# Mutations in a minibinder against a DUF2442 domain-containing protein

The target is a DUF2442 domain-containing protein from Bacillota.

Target sequence: MVQIKEVIPQEDYLLEVILNNGSSISLNMKSRLNTVRFRMLADQEFFRKVTSDGRFVSWGDEVEISVSEVFQLAQK

Starting binder sequence: GEERLRIVAEENGIRLVASSPLARELEEQYEILRRRGDEARFEAEVERIRRRASPAERERLDTAVAIMLGAWRGRNQ

All structures and binding outcomes here are computed predictions, not measurements.

## V8->E

V8->E places an acidic side chain in the binder's first strand. The starting design has no reliably modelled position on the target, so V8 has no assignable contacts. The variant underperforms in silico. It also lacks a reliable placement, leaving no contacts to explain the decline.

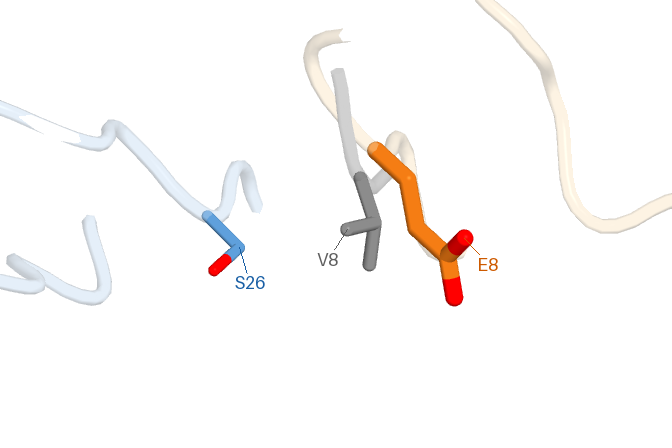
V8->E beside target S26, with the old side chain in gray, the new one in orange and the target residue in blue. Dashes in these pictures mark polar contacts in a single prediction; the text counts only contacts that most of the models share.

## G70->K

G70->K adds a long, basic side chain to the third helix of the starting design, where the contacts of G70 are likewise unknown. Computed binding goes down. The binding mode remains uncertain, as does the cause, and the starting design stays the running best.

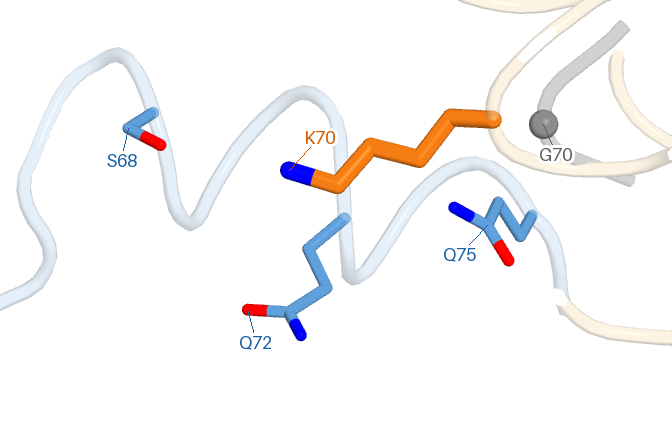
G70->K with target S68, Q72 and Q75.

## A66->Y

A66->Y puts an aromatic ring on the third helix, replacing an alanine with no defined partners. Predicted binding is greatly improved, and the variant becomes the running best. The binder now has a defined placement, in which Y66 lies against target F71 and makes a hydrogen bond involving backbone with target Q75. The ring probably anchors the helix by covering nonpolar surface that a methyl group cannot reach.

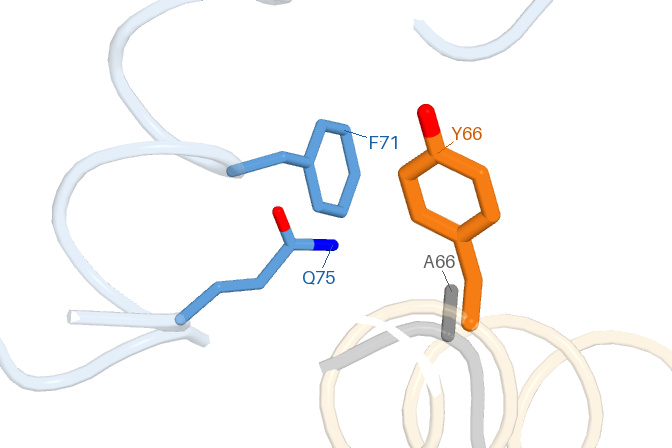
A66->Y with target F71 and Q75.

## Y66->F

Y66->F removes the hydroxyl from the residue that contacts target F71 and Q75. Predicted binding is essentially unchanged. F66 keeps both the packing and the backbone hydrogen bond, which suggests that the ring matters and the hydroxyl is dispensable. The running best retains Y66.

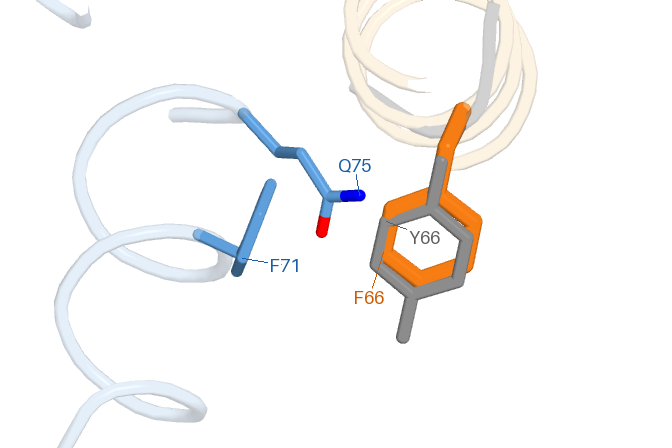
Y66->F beside target F71 and Q75.

## I67->Y

I67->Y enlarges the next helix residue, which rests against a hydrophobic patch formed by target I25, F71 and A74. The variant ranks far worse than the running best. The binder can no longer be placed reliably, perhaps because a long, rigid ring with a polar tip does not fit the space that isoleucine fills.

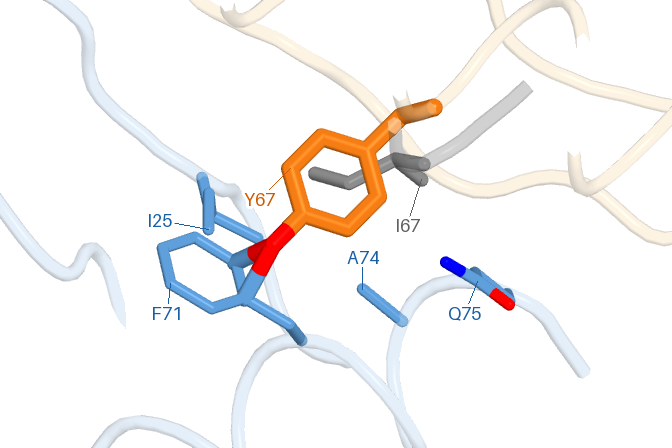
I67->Y with target I25, F71, A74 and Q75.

## I67->F

I67->F substitutes a wholly nonpolar ring for the same isoleucine, which touches target I25, F71 and A74. Computed binding goes down sharply, and no dependable complex emerges. Since phenylalanine fares like tyrosine, size or shape is a likelier cause than the hydroxyl.

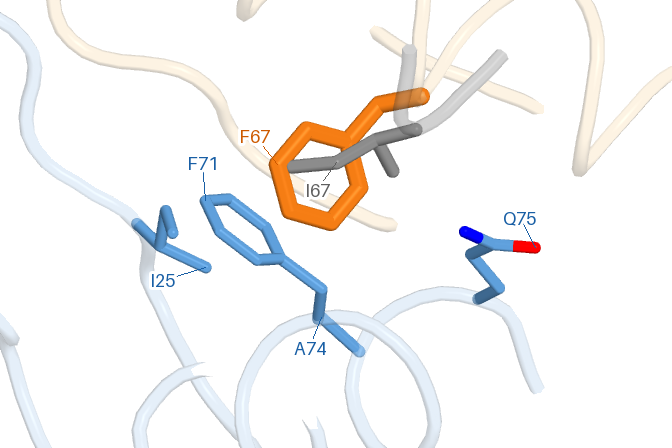
I67->F with target I25, F71, A74 and Q75.

## R6->Y

R6->Y replaces a first-strand arginine that only grazes target E16, S24 and S26. The mutation is predicted to weaken binding substantially. Y6 sits against target S24, while binder R60 loses its backbone hydrogen bond to target S23. Despite its light contacts, arginine may supply a useful positive charge near the acidic E16.

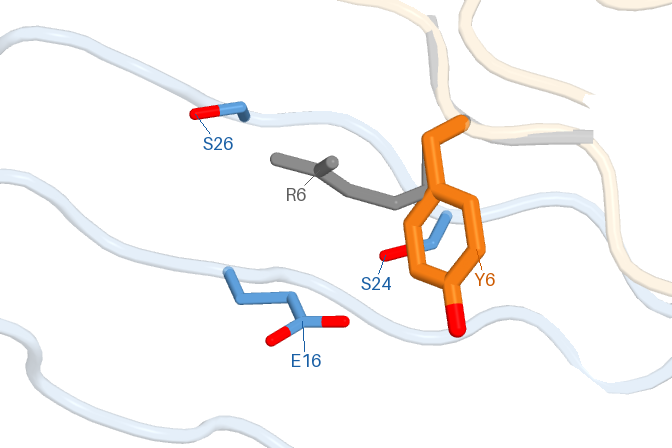
R6->Y alongside target E16, S24 and S26.

## I7->L

I7->L moves a side-chain branch without changing size. In the first strand, I7 forms backbone-to-backbone hydrogen bonds with target S24 and S26 and leans on target I25. Predicted binding is greatly reduced. The binder's placement becomes uncertain. Isoleucine branches at the beta carbon, which favors an extended strand, and leucine may support both the strand pairing and the fit to I25 less well.

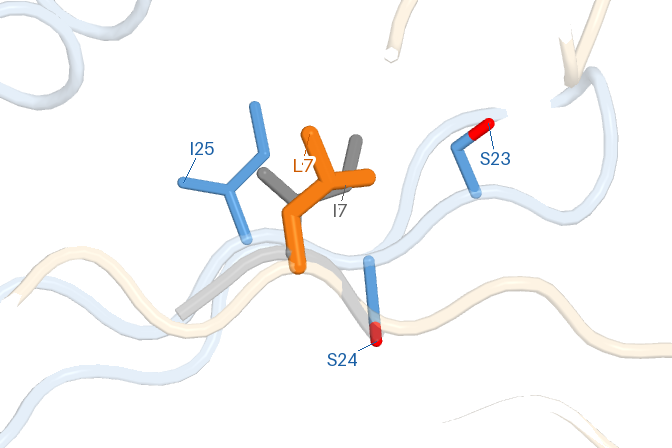
I7->L with target S23, S24 and I25.

## R6->T

R6->T puts a short, neutral, beta-branched residue in place of the arginine that brushes target E16, S24 and S26. The variant ranks worse. T6 forms a hydrogen bond to target S24, but this apparently does not make up for the lost reach and positive charge.

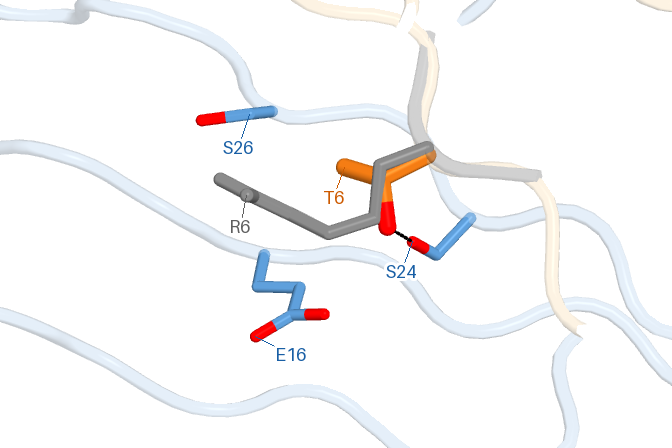
R6->T with target E16, S24 and S26.

## I7->W

I7->W introduces the largest side chain where isoleucine pairs with the backbone of target S24 and S26 and touches I25. The variant underperforms in silico by a wide margin. No reliable binding mode remains, plausibly because the indole is too bulky to let the two strands lie together.

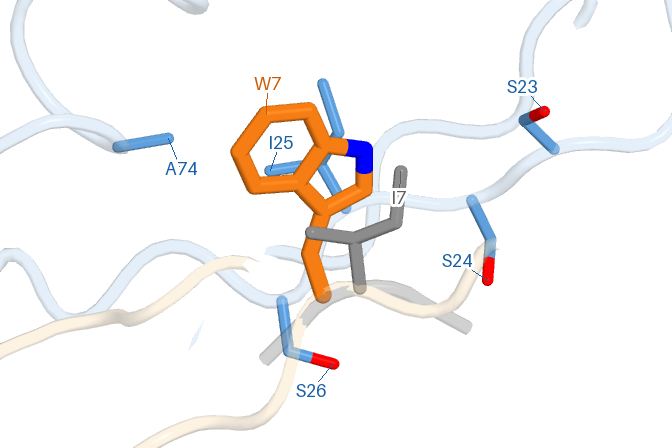
I7->W with target S23, S24, I25, S26 and A74.

## L5->S

L5->S makes a first-strand residue small and polar. L5 is hydrogen-bonded, main chain to main chain, with target G22 and S24. Computed binding goes down steeply. S5 keeps these bonds, but the backbone hydrogen bond between binder R60 and target S23 disappears. Leucine may help hold the binder's strand and helix in position, although the contacts do not establish this.

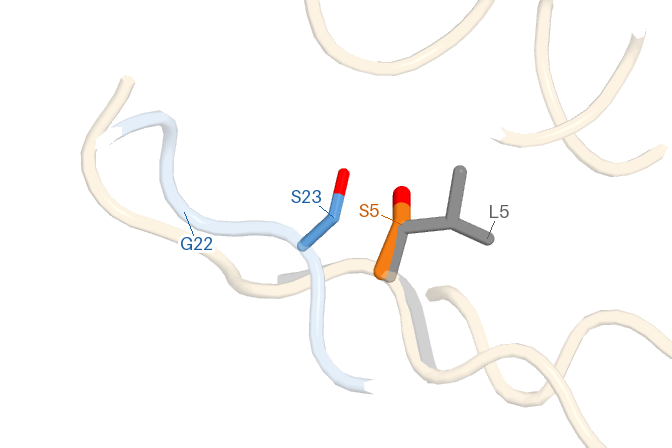
L5->S beside target G22 and S23.

## A9->P

A9->P restricts the backbone further along the first strand, where A9 pairs with the backbone of target S26 and touches target A74. The variant outperforms the running best in silico, and P9 is carried forward with Y66. Proline has no amide hydrogen to donate, and the bond from this position to S26 is gone. However, P9 contacts target I25 as well as A74, and binder R6 now lies against target E16. The added packing and a stiffer backbone probably outweigh the lost bond.

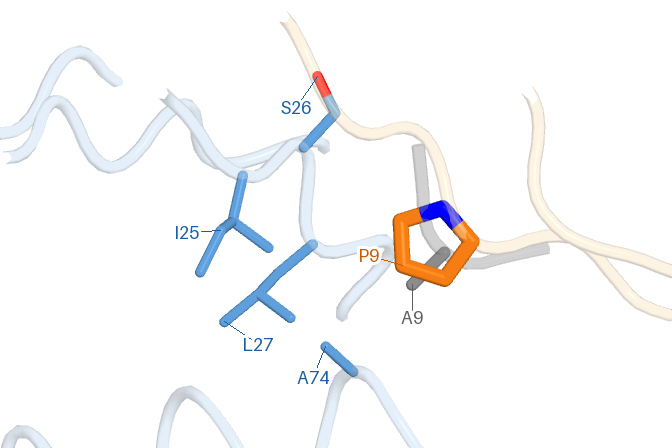
A9->P with target I25, S26, L27 and A74.

## V8->I

V8->I slightly lengthens a strand residue that, in the running best, rests on target S26. The variant ranks about the same and is not kept. I8 maintains that contact, and binder R6 gains a salt bridge with target E16 without evident benefit. Either beta-branched, nonpolar residue seems adequate here.

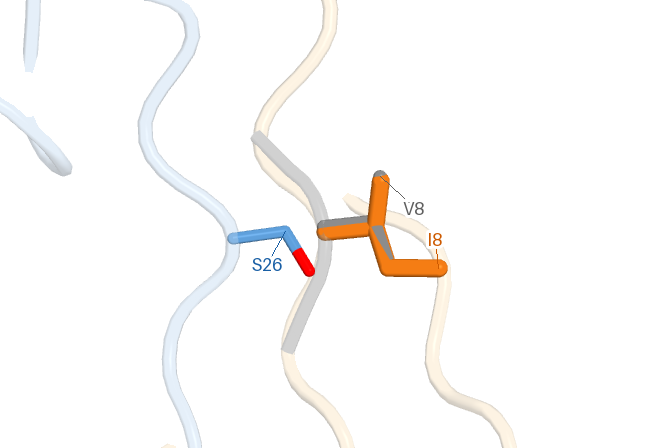
V8->I beside target S26.

## E59->D

E59->D shortens an acidic residue of the third helix that makes only marginal contact with target N21. Computed binding holds roughly level, so E59 stays. D59 is just as peripheral, which may explain the tolerance. A new contact between binder R60 and target N21 brings no clear gain.

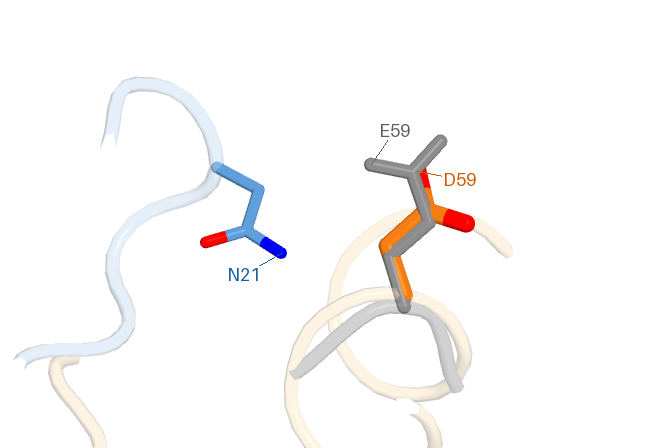
E59->D beside target N21.

## I67->F with P9 present

I67->F is now made in the design carrying P9, where I67 still meets target I25, F71 and A74. Predicted binding is markedly reduced. This time the complex is defined: F67 keeps those partners, and both it and binder Y66 pack against target Q75. Elsewhere, binder R6, T63 and A71 lose their packing with target E16, F71 and Q75, respectively. The ring appears to make room for itself by displacing other parts of the interface.

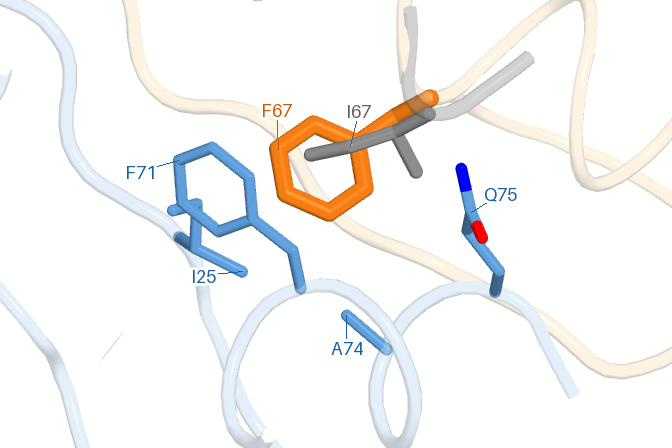
I67->F alongside target I25, F71, A74 and Q75.

## R6->K

R6->K exchanges one basic residue for another. R6 now lies along target E16 and hydrogen-bonds to target S26. Predicted binding is about unchanged, and R6 is retained. K6 only skims target E16, S24 and S26. Taken with the tyrosine and threonine variants, this suggests that a long, positive side chain matters more than arginine's particular contacts.

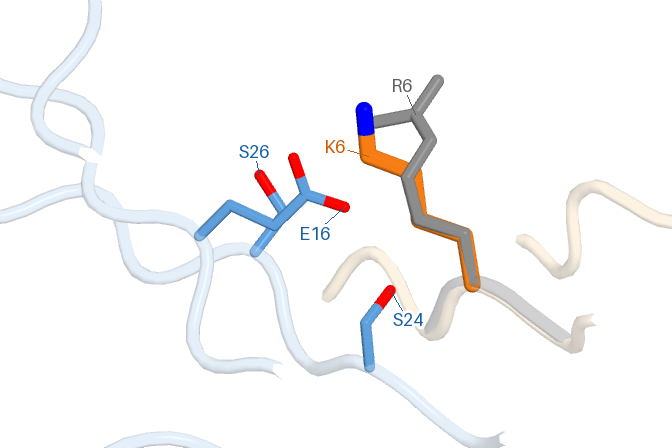
R6->K with target E16, S24 and S26.

## I67->V

I67->V trims a carbon from the helix residue seated on target I25, F71 and A74. The variant performs comparably in silico and is not adopted. V67 no longer reaches I25 but still contacts F71 and A74. The site seems to accept a slightly smaller aliphatic residue much more readily than an aromatic one.

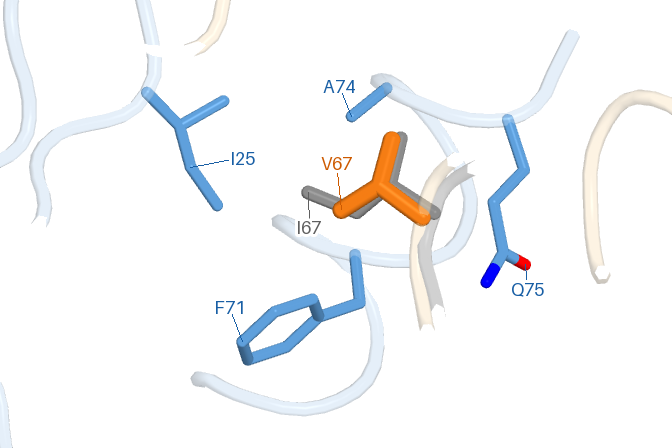
I67->V with target I25, F71, A74 and Q75.

## I7->Y

I7->Y places a phenol ring at the strand position that bonds to the backbone of target S24 and S26 and contacts I25. The mutation is predicted to weaken binding severely. As with leucine and tryptophan, the binder loses its defined placement, consistent with a need for isoleucine's compact, beta-branched shape.

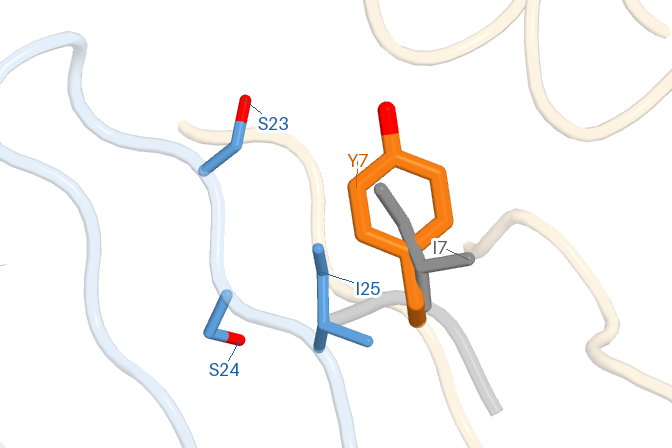
I7->Y with target S23, S24 and I25.

## V8->E with P9 and Y66 present

V8->E is repeated in the running best, where V8 contacts target S26. The variant ranks far worse. E8 still touches S26, but binder R6 loses both its packing with target E16 and its hydrogen bond to S26. Positions 6 and 8 share a face of the strand, so the carboxylate may draw R6 away from the target or be repelled by E16.

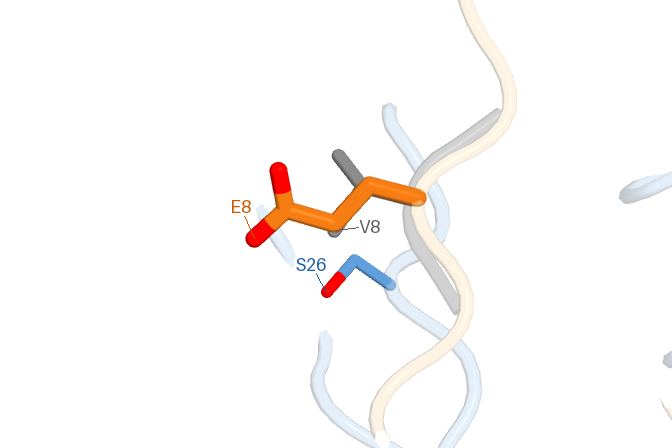
V8->E with target S26.

## The design with A9->P + A66->Y

The overall best design carries A9->P + A66->Y. It ranks far better than the start, and its interface is predicted with confidence.

Final binder sequence: GEERLRIVPEENGIRLVASSPLARELEEQYEILRRRGDEARFEAEVERIRRRASPAERERLDTAVYIMLGAWRGRNQ

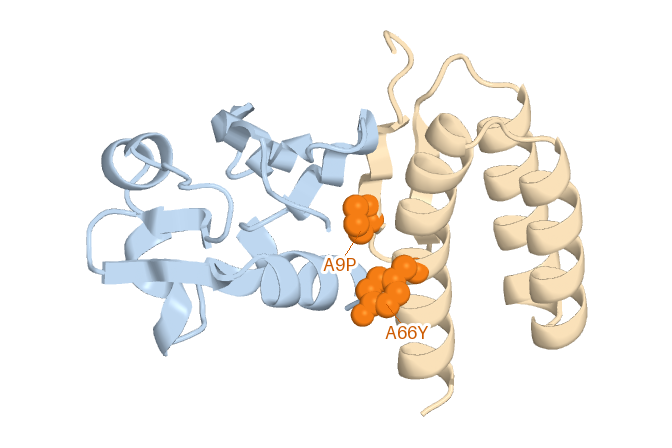
The final complex, with the target in pale blue, the binder in pale orange and the side chains changed by A9->P + A66->Y as orange spheres.

## What the predictions favor

The predictions favor a binder strand that pairs with target G22, S24 and S26 through the backbone of L5 and I7. Side chains matter even at these positions: leucine is preferred to serine at 5, and isoleucine to leucine or an aromatic at 7. Position 6 suits arginine or lysine near target E16, position 8 suits valine or isoleucine, and proline at 9 covers target I25 and A74.

They also favor a helix over the target's hydrophobic patch, with tyrosine or phenylalanine at 66 against target F71, and isoleucine or valine at 67 against F71 and A74. Binder R60, T63 and A71 add supporting contacts, though no variant tests them. The changes to avoid are aromatic bulk at 7 or 67, a small polar residue at 5, loss of the positive charge at 6, and a negative charge at 8.